# Tuning an antibody Fv against a Streptomyces DUF433 protein

The starting design is an antibody Fv modelled against a DUF433 domain-containing protein from Streptomyces. All structures and binding effects described here are computed, not measured.

Target sequence: MIEPPIVVHRPLGRGGRHVTALGQDIGVAYSDRDVIEFLRQSGIDESDAEAMVDGDSPEIAWHGAPAHHYGAA

Starting design: VH: EVQLVQSGAEVKKPGESLKISCKGSGYDFDYYFMGWVRQMPGKGLEWMGDINPDTSGTYYSEKFKVQVTISADKSISTAYLQWSSLKASDTAMYYCARVERGRGLLPDYWGQGTLVTVSS VL: DIVMTQTPLSLSVTPGQPASISCRSSQSLVDEFDDKSLHWYLQKPGQSPQLLIYEVSNRAEGVPDRFSGSGSGTDFTLKISRVEAEDVGVYYCMQDNDDTDTFGQGTKVEIK

Binder residues carry H: for the heavy chain or L: for the light chain, and residues without a prefix belong to the target. Numbering is sequential along each chain and follows no antibody scheme.

The Fv surrounds the target's loop residue R14: H:D50 and L:D101 form salt bridges with it, while H:Y59 and H:L105 pack against it. Nearby, L:D98 touches L12 and L:D99 hydrogen-bonds to the backbone of G13. Another loop residue, Y30, lies against H:F33, H:R101 and H:L105.

On a target helix, R33 pairs with H:D28 and H:D54, and D34 with H:R101. Along the strands, H:G102 makes a backbone-to-backbone hydrogen bond with V28, and L:F33 rests on a patch formed by H18, T20, D25 and the loop residue H9.

## Round 1: H:50 and L:33

The substitutions are D to I at position H:50 and F to K at position L:33. Predicted binding is far weaker than for the starting design.

The variant has no reliable pose, so any explanation rests on the old contacts. Isoleucine cannot form a salt bridge with R14, and lysine lacks the flat ring that covers the H9 and H18 patch. Either loss could be responsible.

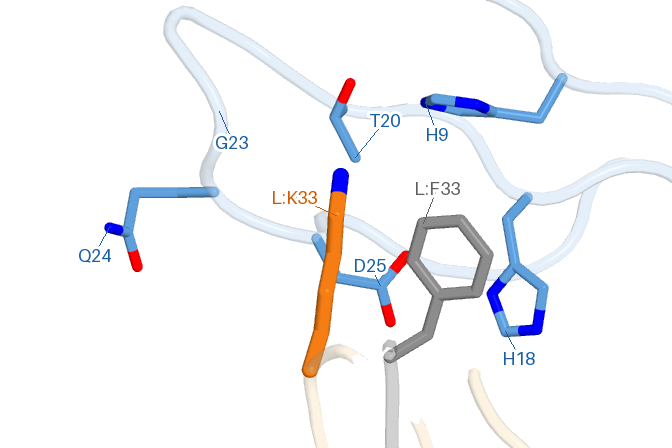
F to K at L:33, overlaid on the earlier pose, with the old side chain gray, the new one orange and target H9, H18, T20, G23, Q24 and D25 blue. Dashes in these pictures mark polar contacts in a single prediction; some don't hold up in repeat predictions, and the text doesn't count them.

## Round 2: H:50 and L:99

D to Q at position H:50 comes with D to H at position L:99. The pair comes out far behind in the prediction.

Again the Fv cannot be placed with confidence. Glutamine can hydrogen-bond but offers R14 no negative charge, and histidine may disturb the bond to the G13 backbone.

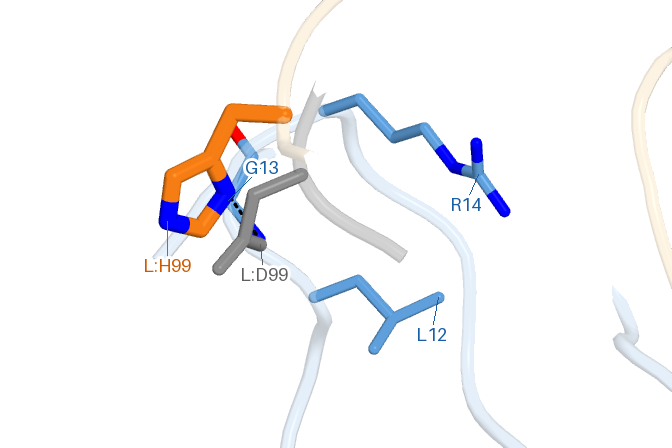
D to H at L:99, beside target L12, G13 and R14.

## Round 3: H:59 and L:101

Changing Y to H at position H:59 and D to A at position L:101 is predicted to diminish binding.

H:H59 still lies against R14, with a smaller ring, but L:A101 gives up its salt bridge and makes no lasting contact. Elsewhere, H:D28 loses its bridge to R33. The lost charge pairs may explain the result, although the smaller ring could contribute.

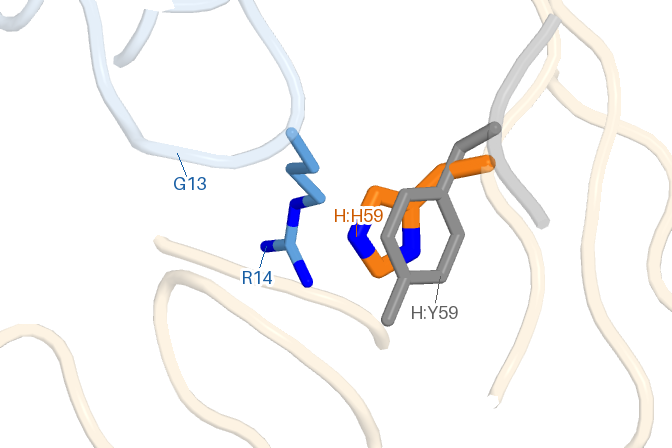
Y to H at H:59, with target G13 and R14.

## Round 4: H:33 and H:50

This round combines F to W at position H:33 with D to Y at position H:50. The predicted effect is strongly negative.

No dependable pose emerges. Both side chains grow, which may crowd Y30 and R14, and tyrosine also takes away one of the acids paired with R14.

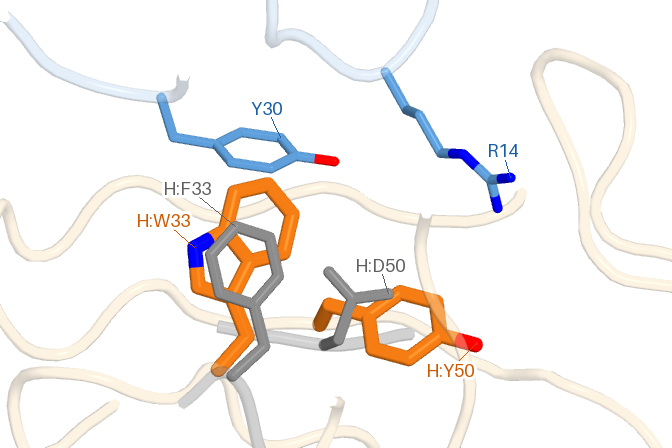
F to W at H:33 and D to Y at H:50, with target R14 and Y30.

## Round 5: L:33

A single substitution, F to H at position L:33, is expected to reduce affinity. The starting design remains the best design so far.

This change alone leaves the pose uncertain. Histidine keeps a ring but is smaller and more polar, which suggests that the patch of H9, H18, T20 and D25 prefers phenylalanine's broad nonpolar face.

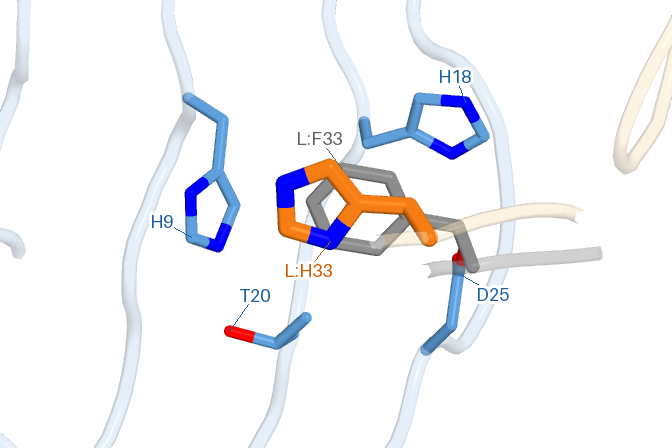
F to H at L:33, against target H9, H18, T20 and D25.

## Round 6: H:30 and H:101

D to T at position H:30 comes with R to K at position H:101. The pair comes out ahead in the prediction, and both are carried forward.

H:D30 has no stable contact, whereas H:T30 hydrogen-bonds to R33. H:K101 keeps both of the arginine's roles, packing against Y30 and pairing with D34. The new hydrogen bond is a plausible source of the gain, but neither substitution is tested alone.

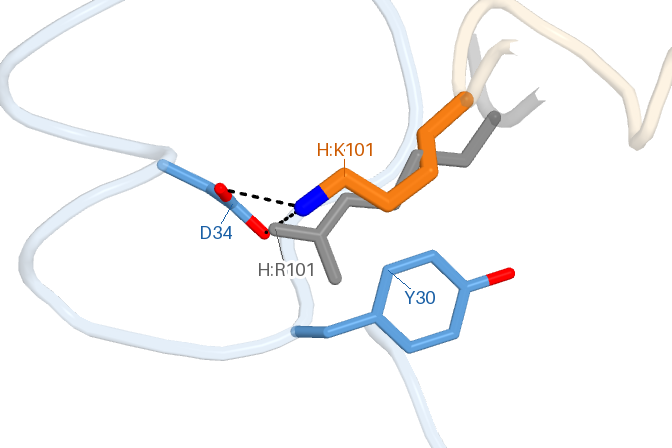
R to K at H:101, with target Y30 and D34.

## Round 7: H:103

With R to Y at position H:103, predicted binding is far weaker than for the round 6 design.

Arginine lies against D25, while tyrosine spreads across D25, I26 and G27. The salt bridge from L:D101 to R14, absent in the round 6 design, also returns. These added contacts do not explain the loss. One possibility is that a positive charge near acidic D25 matters more than extra packing.

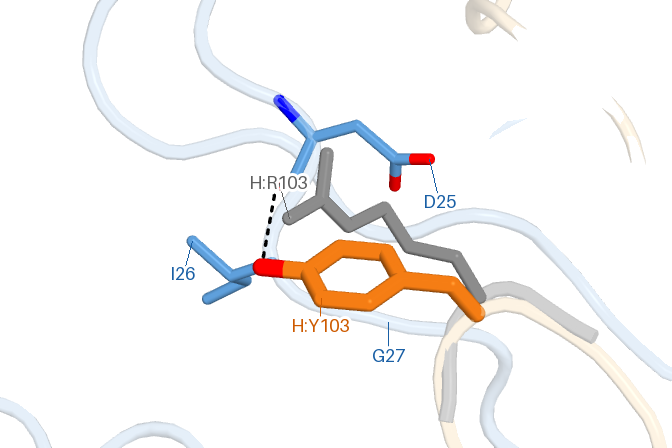
R to Y at H:103, along target D25, I26 and G27.

## Round 8: H:59 and L:33

Changing Y to D at position H:59 and F to N at position L:33 is expected to reduce affinity sharply.

The model settles on no trustworthy pose. Two aromatic rings give way to short polar groups, probably removing packing at both R14 and the H9 and H18 patch.

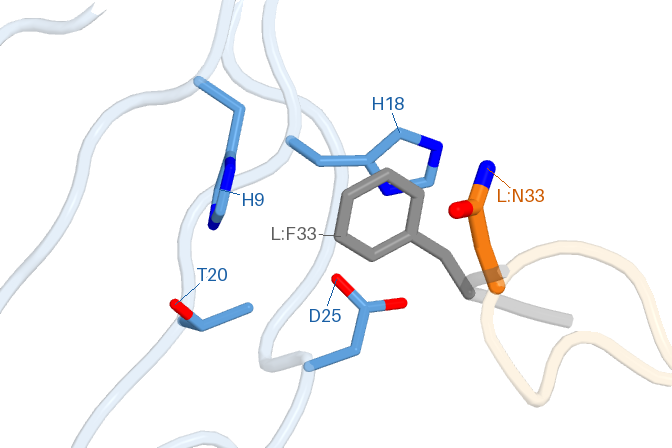
F to N at L:33, overlaid on the earlier pose, with target H9, H18, T20 and D25.

## Round 9: H:59 and H:102

The substitutions are Y to K at position H:59 and G to R at position H:102. They come out far behind in the prediction.

H:K59 still touches R14, and H:R102 keeps the backbone bond to V28 while reaching F38, but H:R103 loses its contact with D25. Placing a positive lysine against positive R14 may be costly, as may fitting a long side chain where glycine sits.

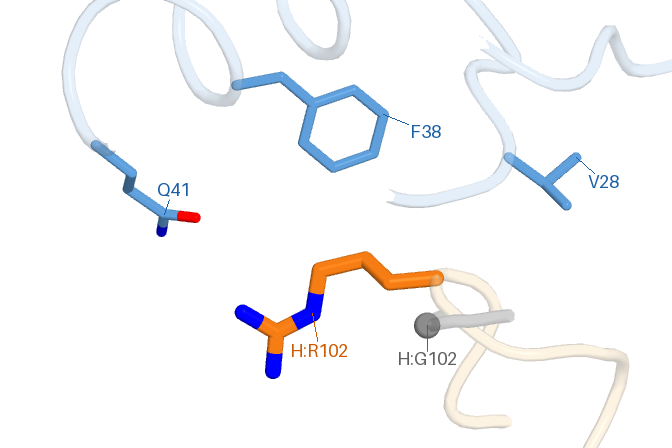
G to R at H:102, with target V28, F38 and Q41.

## Round 10: H:59

On its own, Y to R at position H:59 is predicted to diminish binding greatly.

The pose shifts, and H:R59 hydrogen-bonds to the R14 backbone in place of the tyrosine's packing. H:R103 gains a backbone hydrogen bond with R14, and L:D35 pairs with R14 and hydrogen-bonds to H18. However, H:D50 loses R14, H:G102 loses V28 and H:R103 loses D25. The new contacts apparently cannot make up for the original arrangement, which repulsion between H:R59 and R14 may upset.

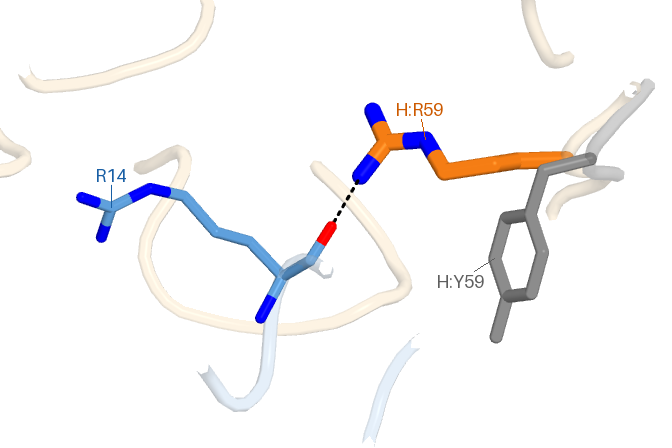
Y to R at H:59 beside target R14, with the old binder overlaid on the new pose.

## Round 11: H:33 and L:33

This round joins F to Y at position H:33 with F to V at position L:33. The predicted effect is strongly negative.

The pose is too uncertain to show new contacts. Valine is probably too small to cover the H9 and H18 patch, while the effect of an added hydroxyl near Y30 cannot be separated out.

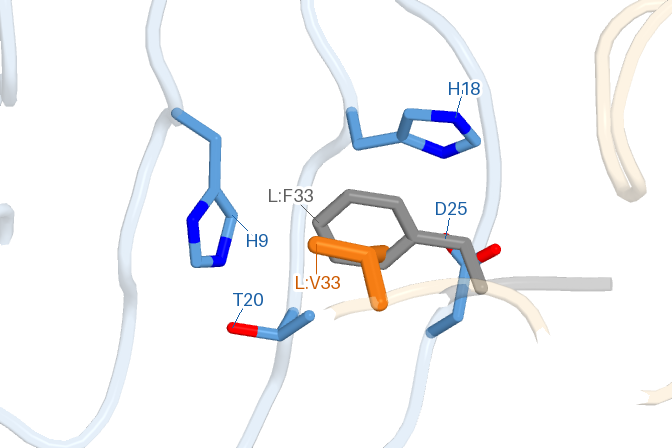
F to V at L:33, with target H9, H18, T20 and D25.

## Round 12: H:54

On its own, D to E at position H:54 is predicted to boost binding. It joins the round 6 substitutions in the best design so far.

Glutamate keeps the salt bridge with R33, and also packs against that residue and hydrogen-bonds to S31. One extra methylene seems to supply useful reach, enough to outweigh sitting near the like charge of D34.

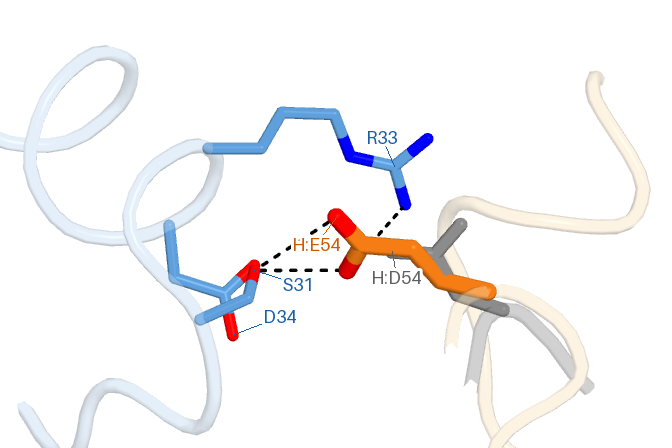
D to E at H:54, with target S31, R33 and D34.

## Round 13: H:58 and H:103

Changing T to S at position H:58 and R to K at position H:103 is expected to enhance affinity. Both are kept.

Neither residue at H:58 makes a lasting target contact. H:R103 packs against D25 and G27 in the round 12 design, whereas H:K103 only grazes H18 and the stretch from D25 to V28. The contacts do not account for the gain, though lysine preserves the positive charge that tyrosine removes in round 7.

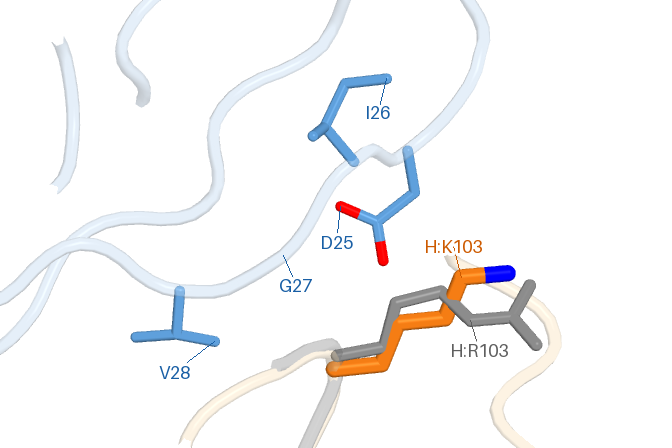
R to K at H:103, along target D25, I26, G27 and V28.

## Round 14: H:50 and H:59

With D to E at position H:50 and Y to D at position H:59, predicted binding is far weaker than for the round 13 design.

H:E50 retains the salt bridge and H:D59 still touches R14, but L:D99 loses the hydrogen bond it now makes to the R14 backbone. So small a change in contacts only partly explains the drop. The missing ring, the longer acid or both may spoil the fit around R14.

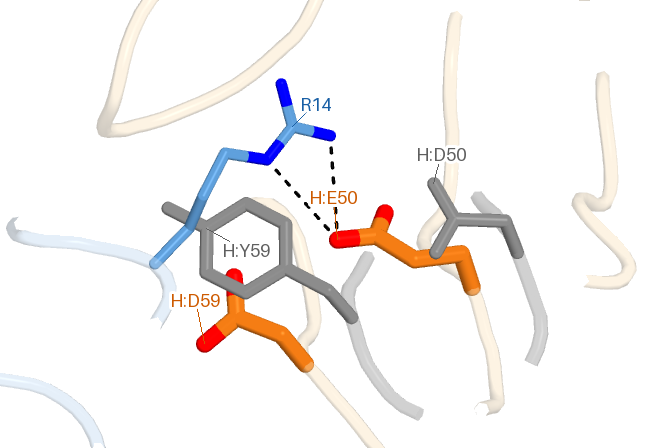
Y to D at H:59 and D to E at H:50, around target R14.

## Round 15: H:102 and L:35

G to V at position H:102 comes with D to I at position L:35. The pair comes out behind in the prediction.

H:V102 keeps the backbone bond to V28 and adds packing against F38. L:I35 removes a negative charge near D25 but only brushes that residue and H18. Meanwhile H:L105 loses contact with Y30. As in round 9, a side chain at H:102 may displace other parts of its loop.

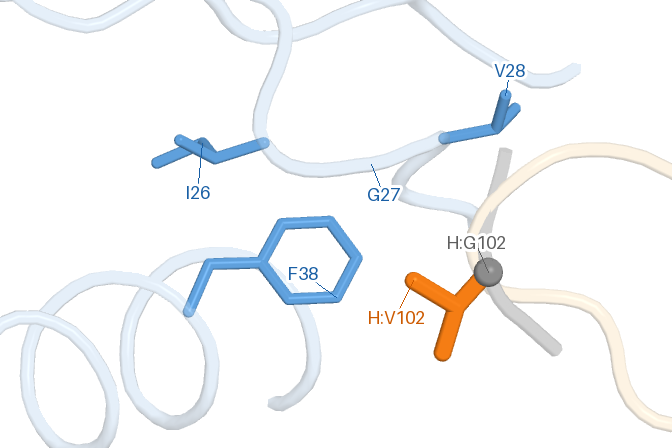
G to V at H:102, with target I26, G27, V28 and F38.

## The final design

The round 13 design is the best overall, coming out far ahead of the start in the prediction, with a confidently modelled interface. It carries D to T at H:30, D to E at H:54, T to S at H:58, and R to K at both H:101 and H:103.

Final design: VH: EVQLVQSGAEVKKPGESLKISCKGSGYDFTYYFMGWVRQMPGKGLEWMGDINPETSGSYYSEKFKVQVTISADKSISTAYLQWSSLKASDTAMYYCARVEKGKGLLPDYWGQGTLVTVSS VL: DIVMTQTPLSLSVTPGQPASISCRSSQSLVDEFDDKSLHWYLQKPGQSPQLLIYEVSNRAEGVPDRFSGSGSGTDFTLKISRVEAEDVGVYYCMQDNDDTDTFGQGTKVEIK

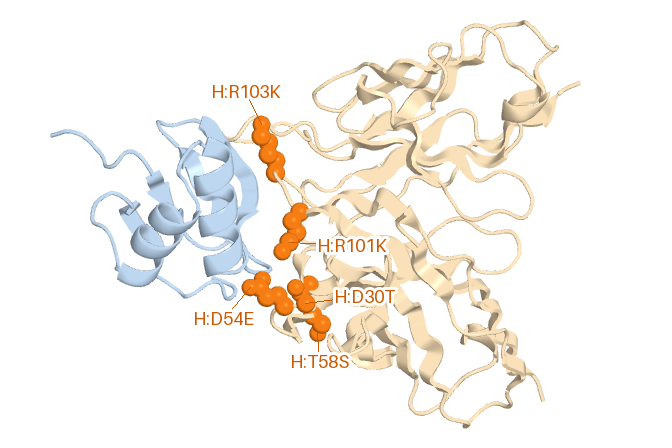
The whole final complex, with the target pale blue, the binder pale orange and side chains that differ from the start as orange spheres.

## What this target wants

Around R14, the predictions favor a short acid at H:50 and tyrosine at H:59, supported by H:L105 and L:D99. They also favor phenylalanine at L:33, covering H9, H18, T20 and D25. Every variant that replaces H:D50, H:Y59 or L:F33 falls behind, although H:50 never changes alone. With the same caveat, they favor keeping H:F33 against Y30 and glycine at H:102 beside V28.

The helix around R33 and D34 is where refinement appears to pay. The favored arrangement has glutamate at H:54, a small hydrogen-bonding residue at H:30, and lysine at H:101 reaching both Y30 and D34. Near D25, a positive side chain at H:103 seems preferred.

The predictions argue against removing acids from around R14, putting positive charge at H:59, trading the interface's aromatic rings for smaller groups, or adding bulk at H:102. Extra contacts alone are a poor guide, since several variants gain them and still have weaker predicted binding.